# Residue replacements in an antibody Fv against ribosomal protein uL30

The target was the bacterial large ribosomal subunit protein uL30.

Target sequence (residues cited without a prefix): MAEKKKSKLKITLVKSLIGRPETQRRTVRALGLTRMHQTVEQNDVPQIRGMVNRIRHLVKVEEA

Starting Fv (heavy chain H: and light chain L:, each numbered sequentially): VH: EVQLVESGGGLVQPGGSLRLSCAASEITKVIRDERWVRQAPGKGLEWVSDIFLRYITNYADSVKGRFSISRDNSKNTMYLQMSDLRAEDTAVYYCARERGKEPHFLDVWGQGTTVTVSS VL: DIQMTQSPASLSASVGDRVTISCQASQDALGDVNWYQHKPGRAPKLLIFDAKKRFTGVPSRFSGSGSGTHFTLTISSLQPEDIATYYCLQLEDGRSTFGGGTKVEIK

Computed backbone of the complex, before any changes:
Amino acid sequence: MAEKKKSKLKITLVKSLIGRPETQRRTVRALGLTRMHQTVEQNDVPQIRGMVNRIRHLVKVEEA
Amino acid sequence: EVQLVESGGGLVQPGGSLRLSCAASEITKVIRDERWVRQAPGKGLEWVSDIFLRYITNYADSVKGRFSISRDNSKNTMYLQMSDLRAEDTAVYYCARERGKEPHFLDVWGQGTTVTVSS
Amino acid sequence: DIQMTQSPASLSASVGDRVTISCQASQDALGDVNWYQHKPGRAPKLLIFDAKKRFTGVPSRFSGSGSGTHFTLTISSLQPEDIATYYCLQLEDGRSTFGGGTKVEIK
């Protein structure tokens, strides 16, 4: 064990998913975003950063 | 108000190296998306590179393997390390960023720094 | 990547003229198109974002329209200070694609 208190990413969906490629829609849903203007918190880890990068035009992101 | 100031431009020979800096006028709370965009003489604007969330880097095909973007968060400064410079890299280099929490995309720009690659 | 084809490459018009600049995307851009004004020796300025939304402080004579693959920037009454090159921009998965630019001059 050695889990430290880690930074979080606050991710908010700010653009419609209508017309977007299915891969982008899946990524949004995998991050836990299900509706416009919803904010989720995710661990700031490489996998999450990569997902957010693929849909960065759809979300706003803040480091917590 | 945040202002971006580029520096490090100059005259360099082909094959040479140069490091550009983009400093913000104040410590900013916005660290989302920072980019280098260039304009060659007589040409339009061309995206060169960006750094997302301080770590995720992207490059135009024309500069992959030669340019490296990075950031020093303590100085609130972004860098573009350019290597193996070629005549076609001659341009004014701008830094730009997305201001605030809304994704307006490139709503804050610097004035540019000139890089000239010639023998 | 989405290619952005901008036309015309240049135009010359009189003060007060209505000016229209076009940008064609190679595939559906989903309204993710911005317009920038660039004057030599100055920083580029954002005019229009999300195809149609005017950025803060931009004069009302600038407007954007379009959807799908075709987008336009309109200057309803050209002013001397509008001499510049105008660029459309599309974002796609972290990449930026600028149109080739439209240089606007006064006759």
């Amino acid at each position: 064990m050695a889990e430290k208190k880690k930074s979080k990413l606050k991710i908010t969906l700010v653009k419609s998913l209508i017309g977007r490629p299915e891969t982008q829609r899946r990524t949004v849903r995998a991050l836990g975003l299900t509706r416009m203007h919803q904010t989720v918190e995710q661990n700031d880890v490489p996998q999450i950063r990569g997902m957010v990068n693929r849909i960065r035009h759809l979300v706003k992101v803040e480091e917590a | 108000e945040v202002q971006l100031v580029e520096s490090g431009g100059g005259l360099v020979q082909p094959g040479g190296s140069l490091r550009l800096s983009c400093a913000a006028s104040e410590i900013t709370k916005v660290i989302r998306d920072e980019r280098w965009v260039r304009q060659a003489p007589g040409k339009g604007l061309e995206w060169v590179s960006d750094i997302f969330l301080r770590y995720i880097t992207n490059y135009a095909d024309s500069v992959k393997g030669r340019f490296s973007i990075s950031r020093d968060n303590s100085k609130n400064t972004m860098y573009l390390q350019m290597s193996d410079l070629r005549a076609e890299d001659t341009a004014v280099y701008y830094c730009a960023r997305e201001r605030g929490k809304e994704p307006h995309f490139l709503d804050v720009w610097g004035q540019g720094t000139t890089v000239t690659v010639s023998s | 990547d989405i290619q952005m084809t901008q036309s015309p490459a240049s135009l010359s018009a009189s003060v007060g003229d209505r000016v229209t600049i076009s940008c064609q995307a190679s595939q559906d851009a989903l309204g993710d198109v911005n317009w920038y004004q660039h004057k030599p020796g100055r920083a580029p300025k954002l005019l229009i974002f999300d195809a149609k939304k005017r950025f803060t402080g931009v004069p009302s004579r600038f407007s954007g329209s379009g959807s799908g693959t075709h987008f336009t920037l309109t200057i309803s009454s050209l002013q001397p200070e509008d001499i510049a090159t105008y660029y459309c921009l599309q974002l796609e998965d972290g990449r930026s694609t600028f149109g080739g630019g439209t240089k606007v001059e006064i006759k």

Nothing here was measured in an experiment; all structures and binding effects were predicted by computation.

## Round 1: L:Leu30→Tyr and L:Gly94→Ala

Judged against the starting design, the first parent, L:Leu30→Tyr with L:Gly94→Ala conferred essentially no change in predicted binding. In CDR-L1, leucine had rested against the target's loop residues Gly19 and Arg20, and the larger tyrosine also reached Pro21. In CDR-L3, alanine lost glycine's backbone hydrogen bond to Arg56, while nearby L:Glu92 gained a hydrogen bond to His57. Gains and losses may have cancelled, and the pair was not kept.

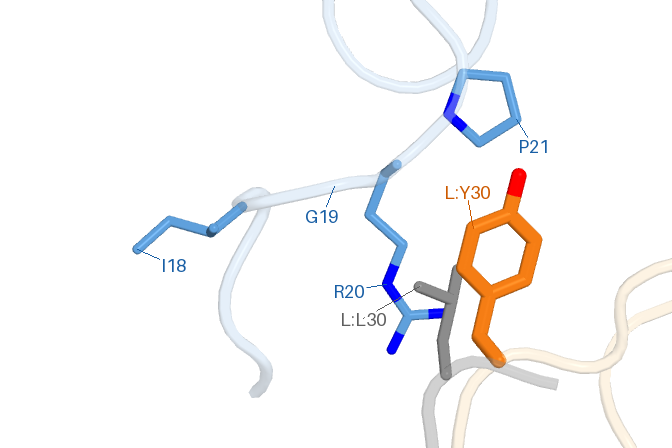
L:Leu30→Tyr beside target Gly19, Arg20 and Pro21, with the old side chain gray, the new one orange and target residues blue. Here and below, any dashes link polar atoms that lie close in one sampled model; only those that persist from model to model count as bonds in the text.

## Round 2: H:Phe105→Ala

The H:Phe105→Ala variant was predicted to bind about as tightly as the parent. Neither residue at this CDR-H3 position made a lasting contact with the target, so removing the ring apparently cost little. Phenylalanine stayed.

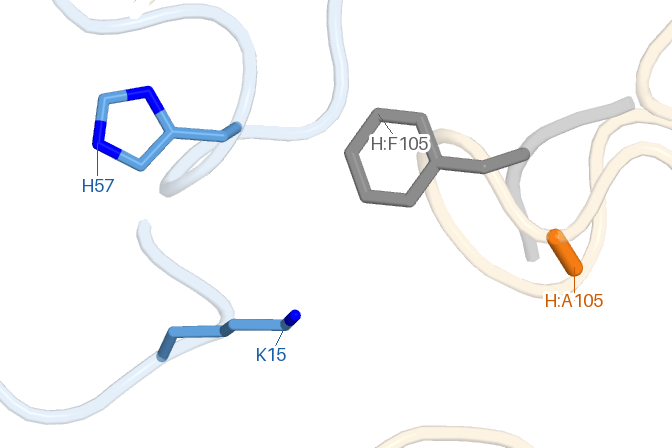
H:Phe105→Ala with target Lys15 and His57.

## Round 3: H:Phe105→Thr

The H:Phe105→Thr replacement did not appreciably alter computed affinity. Small, polar threonine found no stable partner on the target either, suggesting that this parent was indifferent to the side chain here. The parent was retained.

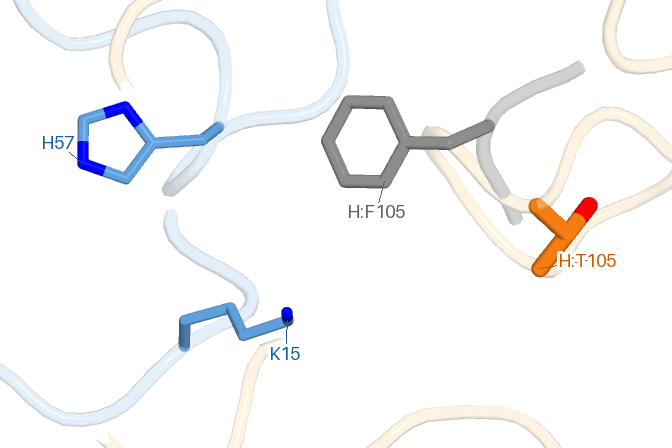
H:Phe105→Thr with target Lys15 and His57.

## Round 4: L:Leu30→Tyr and L:Gly31→Asp

For L:Leu30→Tyr with L:Gly31→Asp, the predicted outcome was a gain of affinity. Tyrosine again extended the packing from Gly19 and Arg20 to Pro21, and this time it hydrogen-bonded to the Gly19 backbone. L:Gly31 had made no persistent contact, whereas aspartate formed salt bridges with Lys15 and Arg20.

A carboxylate suited this basic loop, which already paired with L:Asp32 and L:Asp50. Round 1 hinted that aspartate mattered more, but tyrosine had a different companion there, so neither replacement was isolated. Both entered the new parent.

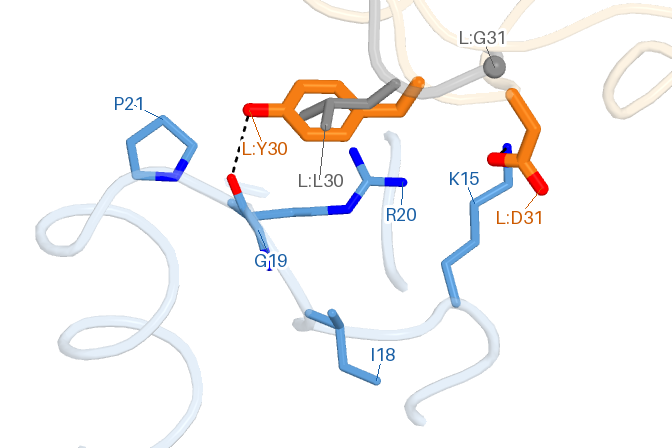
L:Leu30→Tyr and L:Gly31→Asp with target Lys15, Gly19, Arg20 and Pro21.

## Round 5: H:Val30→Ser

Where H:Val30→Ser was made, modelled affinity was preserved. This CDR-H1 position had no regular contact with the target as either valine or serine, which probably explains why a polar group could stand in for a nonpolar one. Valine remained.

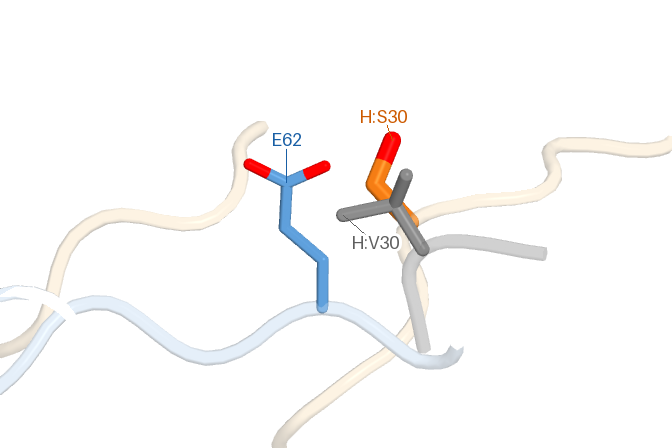
H:Val30→Ser with target Glu62.

## Round 6: L:Glu92→Asn

The model suggested that L:Glu92→Asn did not noticeably affect recognition of the target. The CDR-L3 glutamate had formed a salt bridge with Arg20 and hydrogen bonds with Gln24 and His57, while the shorter, neutral asparagine only grazed these residues. The contacts did not explain why that loss was tolerated. The parent kept its glutamate.

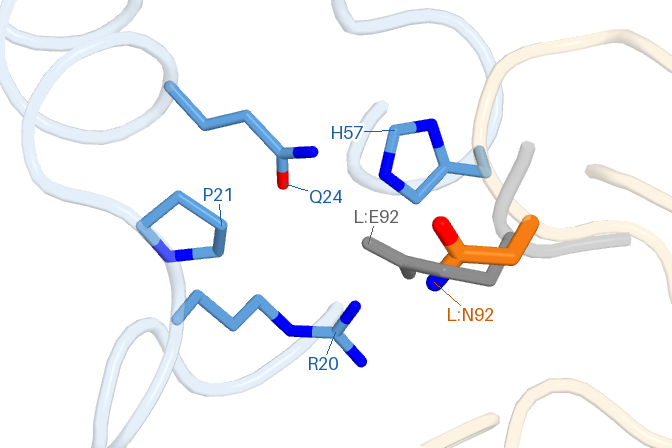
L:Glu92→Asn with target Arg20, Pro21, Gln24 and His57.

## Round 7: H:Tyr55→Phe

Compared with the parent, H:Tyr55→Phe brought no real change in predicted binding. Both rings lay against Arg49, on a target helix facing CDR-H2. The hydroxyl therefore seemed dispensable, but removing it offered no advantage and tyrosine was retained.

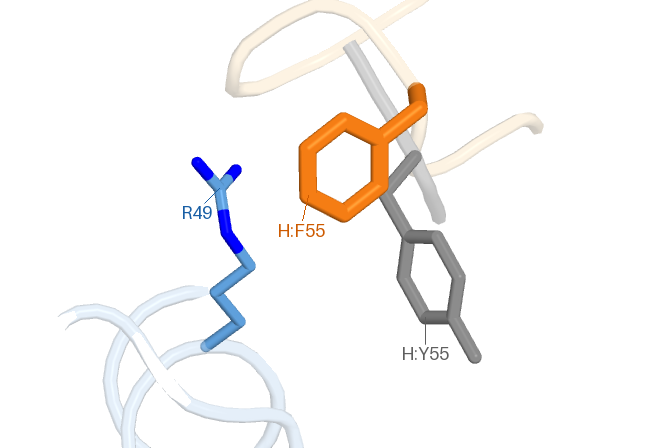
H:Tyr55→Phe with target Arg49.

## Round 8: L:Asp93→Gly

The L:Asp93→Gly variant was predicted to bind more tightly than the parent. Aspartate had no consistent target partner, whereas glycine hydrogen-bonded to His57 through its backbone. Glycine permits backbone angles that other residues disfavor, which may have let CDR-L3 settle against the target.

Elsewhere, H:Val30 came to rest on Glu62, and L:Glu92 lost its salt bridge to Arg20. This variant became the parent.

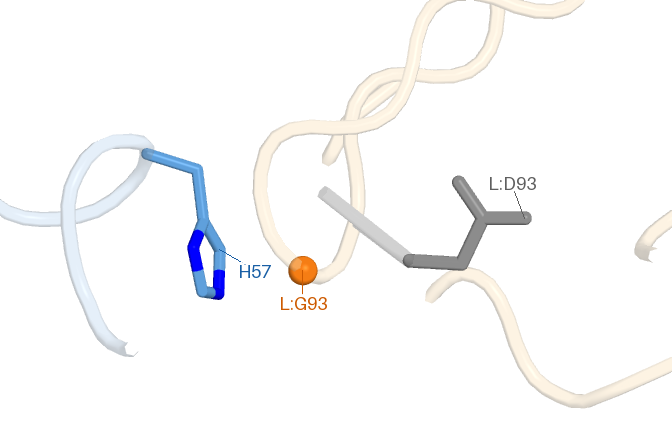
L:Asp93→Gly with target His57.

## Round 9: H:Gly100→Lys

The H:Gly100→Lys replacement left computed affinity about where it was. In CDR-H3, glycine's backbone hydrogen bond to Lys60 disappeared, and lysine made no lasting contact of its own. H:Val30 also lost its packing against Glu62.

In possible compensation, H:Pro103 met Val59, and H:His104 lay against His57 and hydrogen-bonded to its backbone. Lysine was not carried forward.

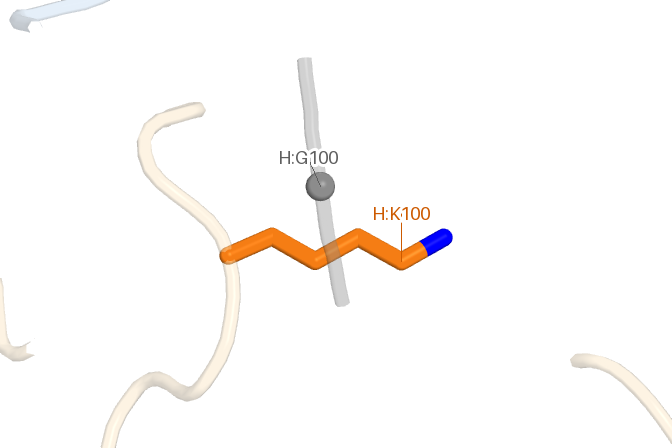
H:Gly100→Lys, with no target residue near enough to be drawn.

## Round 10: H:Gly100→Lys and H:His104→Thr

For H:Gly100→Lys with H:His104→Thr, the prediction was roughly unchanged affinity. The bond from position 100 to Lys60 was again lost, as was the packing of H:Val30 against Glu62. Threonine brushed His57, where the parent's histidine had no stable contact, and L:Tyr30 regained a hydrogen bond to the Gly19 backbone. These shifts may have balanced, and the parent stood.

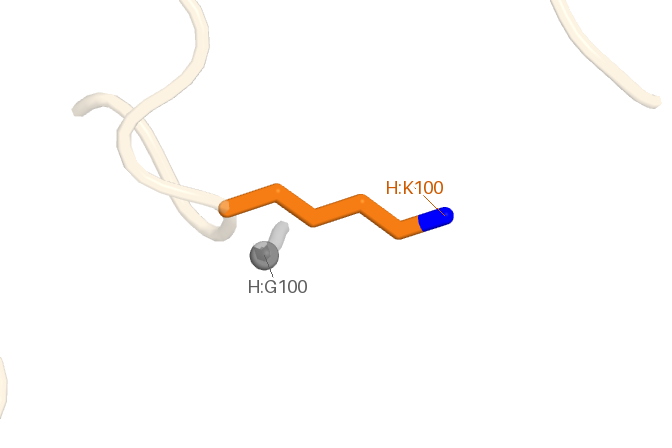
The H:Gly100→Lys replacement of this pair, with no target residue within drawing range.

## Round 11: H:Phe52→Ser and H:Tyr55→Asp

Where H:Phe52→Ser and H:Tyr55→Asp were made together, predicted affinity fell steeply. Phenylalanine had covered Val52, Asn53 and Arg56 on the target helix, but serine offered only a hydrogen bond to Asn53. Tyrosine had leaned on Arg49, and aspartate failed to engage it despite the complementary charge.

Loss of aromatic packing from CDR-H2 was the likely cause, although the damage could not be divided between the replacements. Both were discarded.

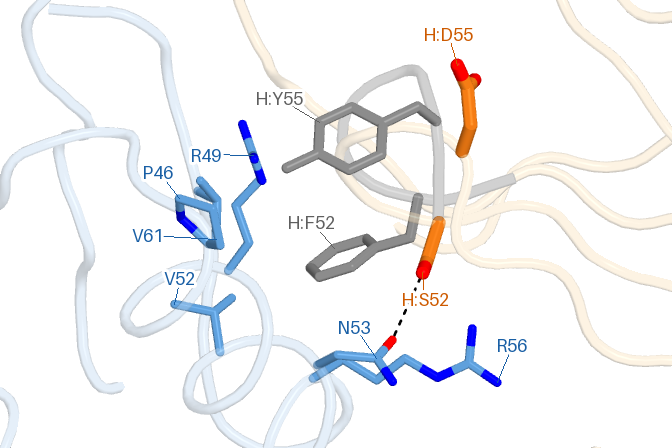
H:Phe52→Ser and H:Tyr55→Asp with target Arg49, Val52, Asn53 and Arg56.

## Round 12: H:His104→Thr

The model suggested that H:His104→Thr alone enhanced recognition of the target. Histidine had lacked a steady partner, while threonine made a backbone hydrogen bond to Lys60 on a target strand. Because the bond came from the main chain, the small, branched side chain probably acted by shaping CDR-H3.

The same replacement had yielded neither this bond nor a gain in round 10, suggesting that H:Lys100 had masked its benefit. Threonine joined the parent, with H:Gly100 intact.

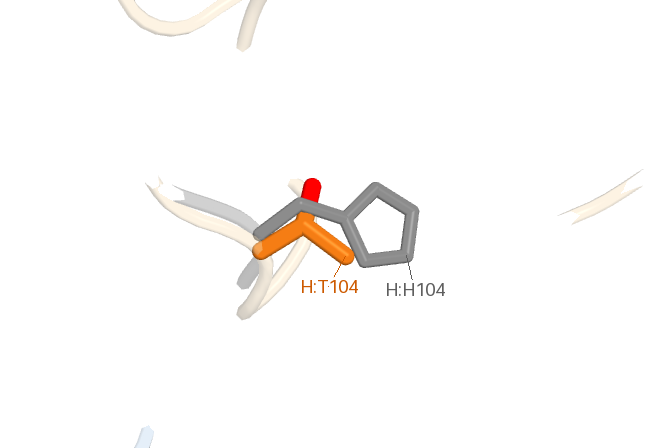
H:His104→Thr, with no target residue close enough to appear.

## Round 13: L:Glu92→Asn

Judged against the new parent, L:Glu92→Asn conferred diminished predicted binding. Glutamate's hydrogen bond to Gln24 gave way to glancing contacts with Arg20, Gln24 and His57. In CDR-H3, packing was lost between H:Glu98 and Lys60 and between H:Phe105 and His57, although H:Pro103 gained contact with Val59 and H:Thr104 with His57.

This replacement had been neutral in round 6, so its cost may have come from disturbing an arrangement that arose later. It was rejected.

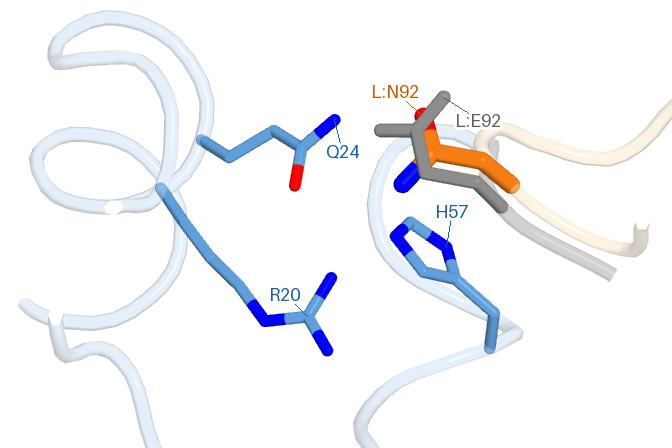
L:Glu92→Asn with target Arg20, Gln24 and His57.

## Round 14: H:Val30→Ser

The H:Val30→Ser variant was predicted to bind less tightly than the parent. Valine and serine both merely skimmed Val61 and Glu62, so local contacts did not explain the difference from round 5.

Farther away, H:Glu98 again lost its packing with Lys60, and H:Phe105 with His57. That may have outweighed a new contact between H:Pro103 and Val59 and hydrogen bonds from L:Tyr30 to Gly19 and L:Gly94 to Arg56. Valine was kept.

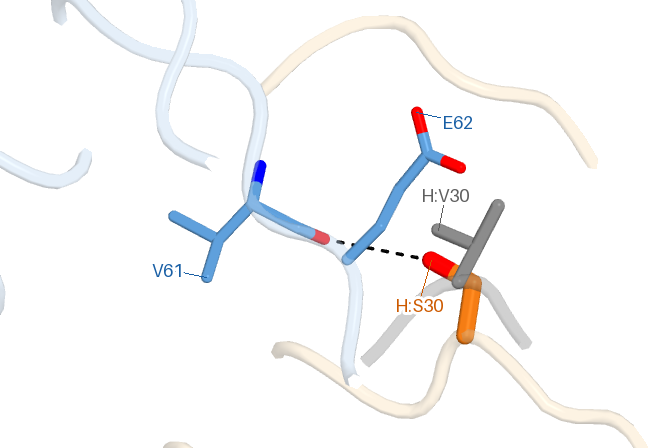
H:Val30→Ser with target Val61 and Glu62.

## Round 15: H:Arg99→Thr and L:Glu92→Asn

Together, H:Arg99→Thr and L:Glu92→Asn decreased computed affinity. Neither arginine nor threonine at this CDR-H3 position held on to the target, and this time asparagine preserved the hydrogen bond to Gln24. Packing between H:Glu98 and Lys60 nevertheless disappeared. An indirect effect on CDR-H3 was again plausible, though the share of H:Thr99 was unknown. Neither replacement was adopted.

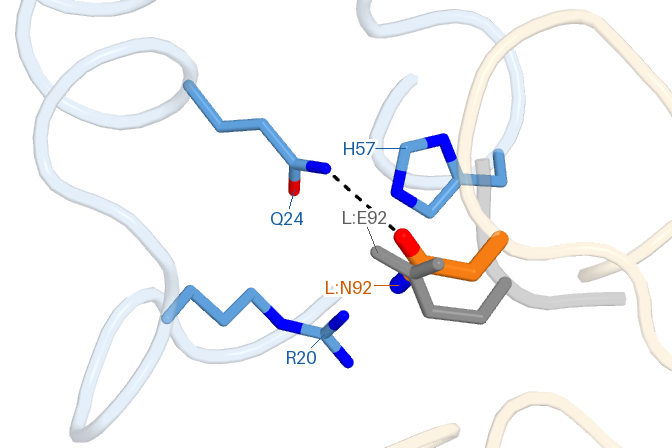
The L:Glu92→Asn replacement of this pair, with target Arg20, Gln24 and His57.

## Round 16: L:Gly94→Pro

For L:Gly94→Pro, the predicted outcome was a large loss of affinity. Glycine had lightly touched Arg56 and His57, and proline made similarly faint contacts with target Asn53, Arg54 and Arg56. L:Glu92 gained a salt bridge to Arg20, along with packing and a hydrogen bond to His57, but H:Glu98 and H:Phe105 lost their packing with Lys60 and His57, respectively.

Proline restricts the backbone and lacks an amide hydrogen, so it may have distorted CDR-L3; the contacts alone did not account for so large a loss. The parent was retained.

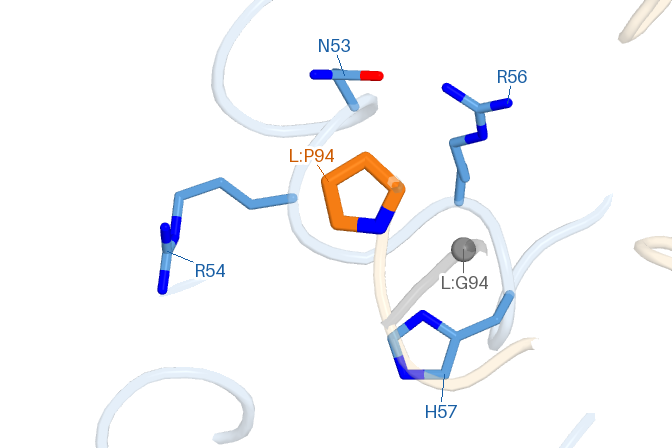
L:Gly94→Pro with target Asn53, Arg54, Arg56 and His57.

## The resulting design

The best design was the parent established in round 12, carrying L:Leu30→Tyr, L:Gly31→Asp, L:Asp93→Gly and H:His104→Thr. Its predicted binding was far better than that of the starting Fv, and its interface was modelled with moderate confidence.

Final sequence: VH: EVQLVESGGGLVQPGGSLRLSCAASEITKVIRDERWVRQAPGKGLEWVSDIFLRYITNYADSVKGRFSISRDNSKNTMYLQMSDLRAEDTAVYYCARERGKEPTFLDVWGQGTTVTVSS VL: DIQMTQSPASLSASVGDRVTISCQASQDAYDDVNWYQHKPGRAPKLLIFDAKKRFTGVPSRFSGSGSGTHFTLTISSLQPEDIATYYCLQLEGGRSTFGGGTKVEIK

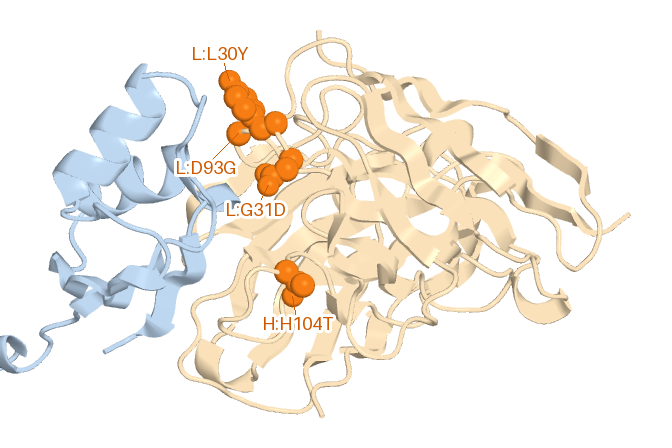
The whole final complex, with the target pale blue, the binder pale orange and side chains that differ from the start as orange spheres.

## What uL30 asked of a binder

The predictions favored acidic side chains opposite the target's basic residues: L:Asp31 and L:Asp32 at Lys15 and Arg20, L:Asp50 at Lys15, and H:Asp33 and H:Asp50 at Arg56. Of these, only L:Asp31 was tested, and it arrived together with L:Tyr30, whose ring covered Gly19 to Pro21.

Along the helix from Arg49 to Arg56, they favored aromatic and nonpolar packing from H:Phe52, H:Leu53, H:Tyr55 and H:Ile56, with phenylalanine serving about as well as tyrosine at H:55.

Much of the remaining interface used the binder's backbone. H:Lys29 and H:Ile31 paired with the strand at Glu63 and Val61, H:Gly100 and H:Thr104 bonded to Lys60, and L:Gly93 bonded to His57. Glycine at L:93 and threonine at H:104 each improved predicted binding, probably through loop shape.

The predictions argued against exchanging both CDR-H2 rings for small polar residues and against proline at L:94. In the improved design they also favored keeping L:Glu92 and H:Val30, whose replacement coincided with lost packing by H:Glu98 and H:Phe105, even though both positions had tolerated the same changes in an earlier parent.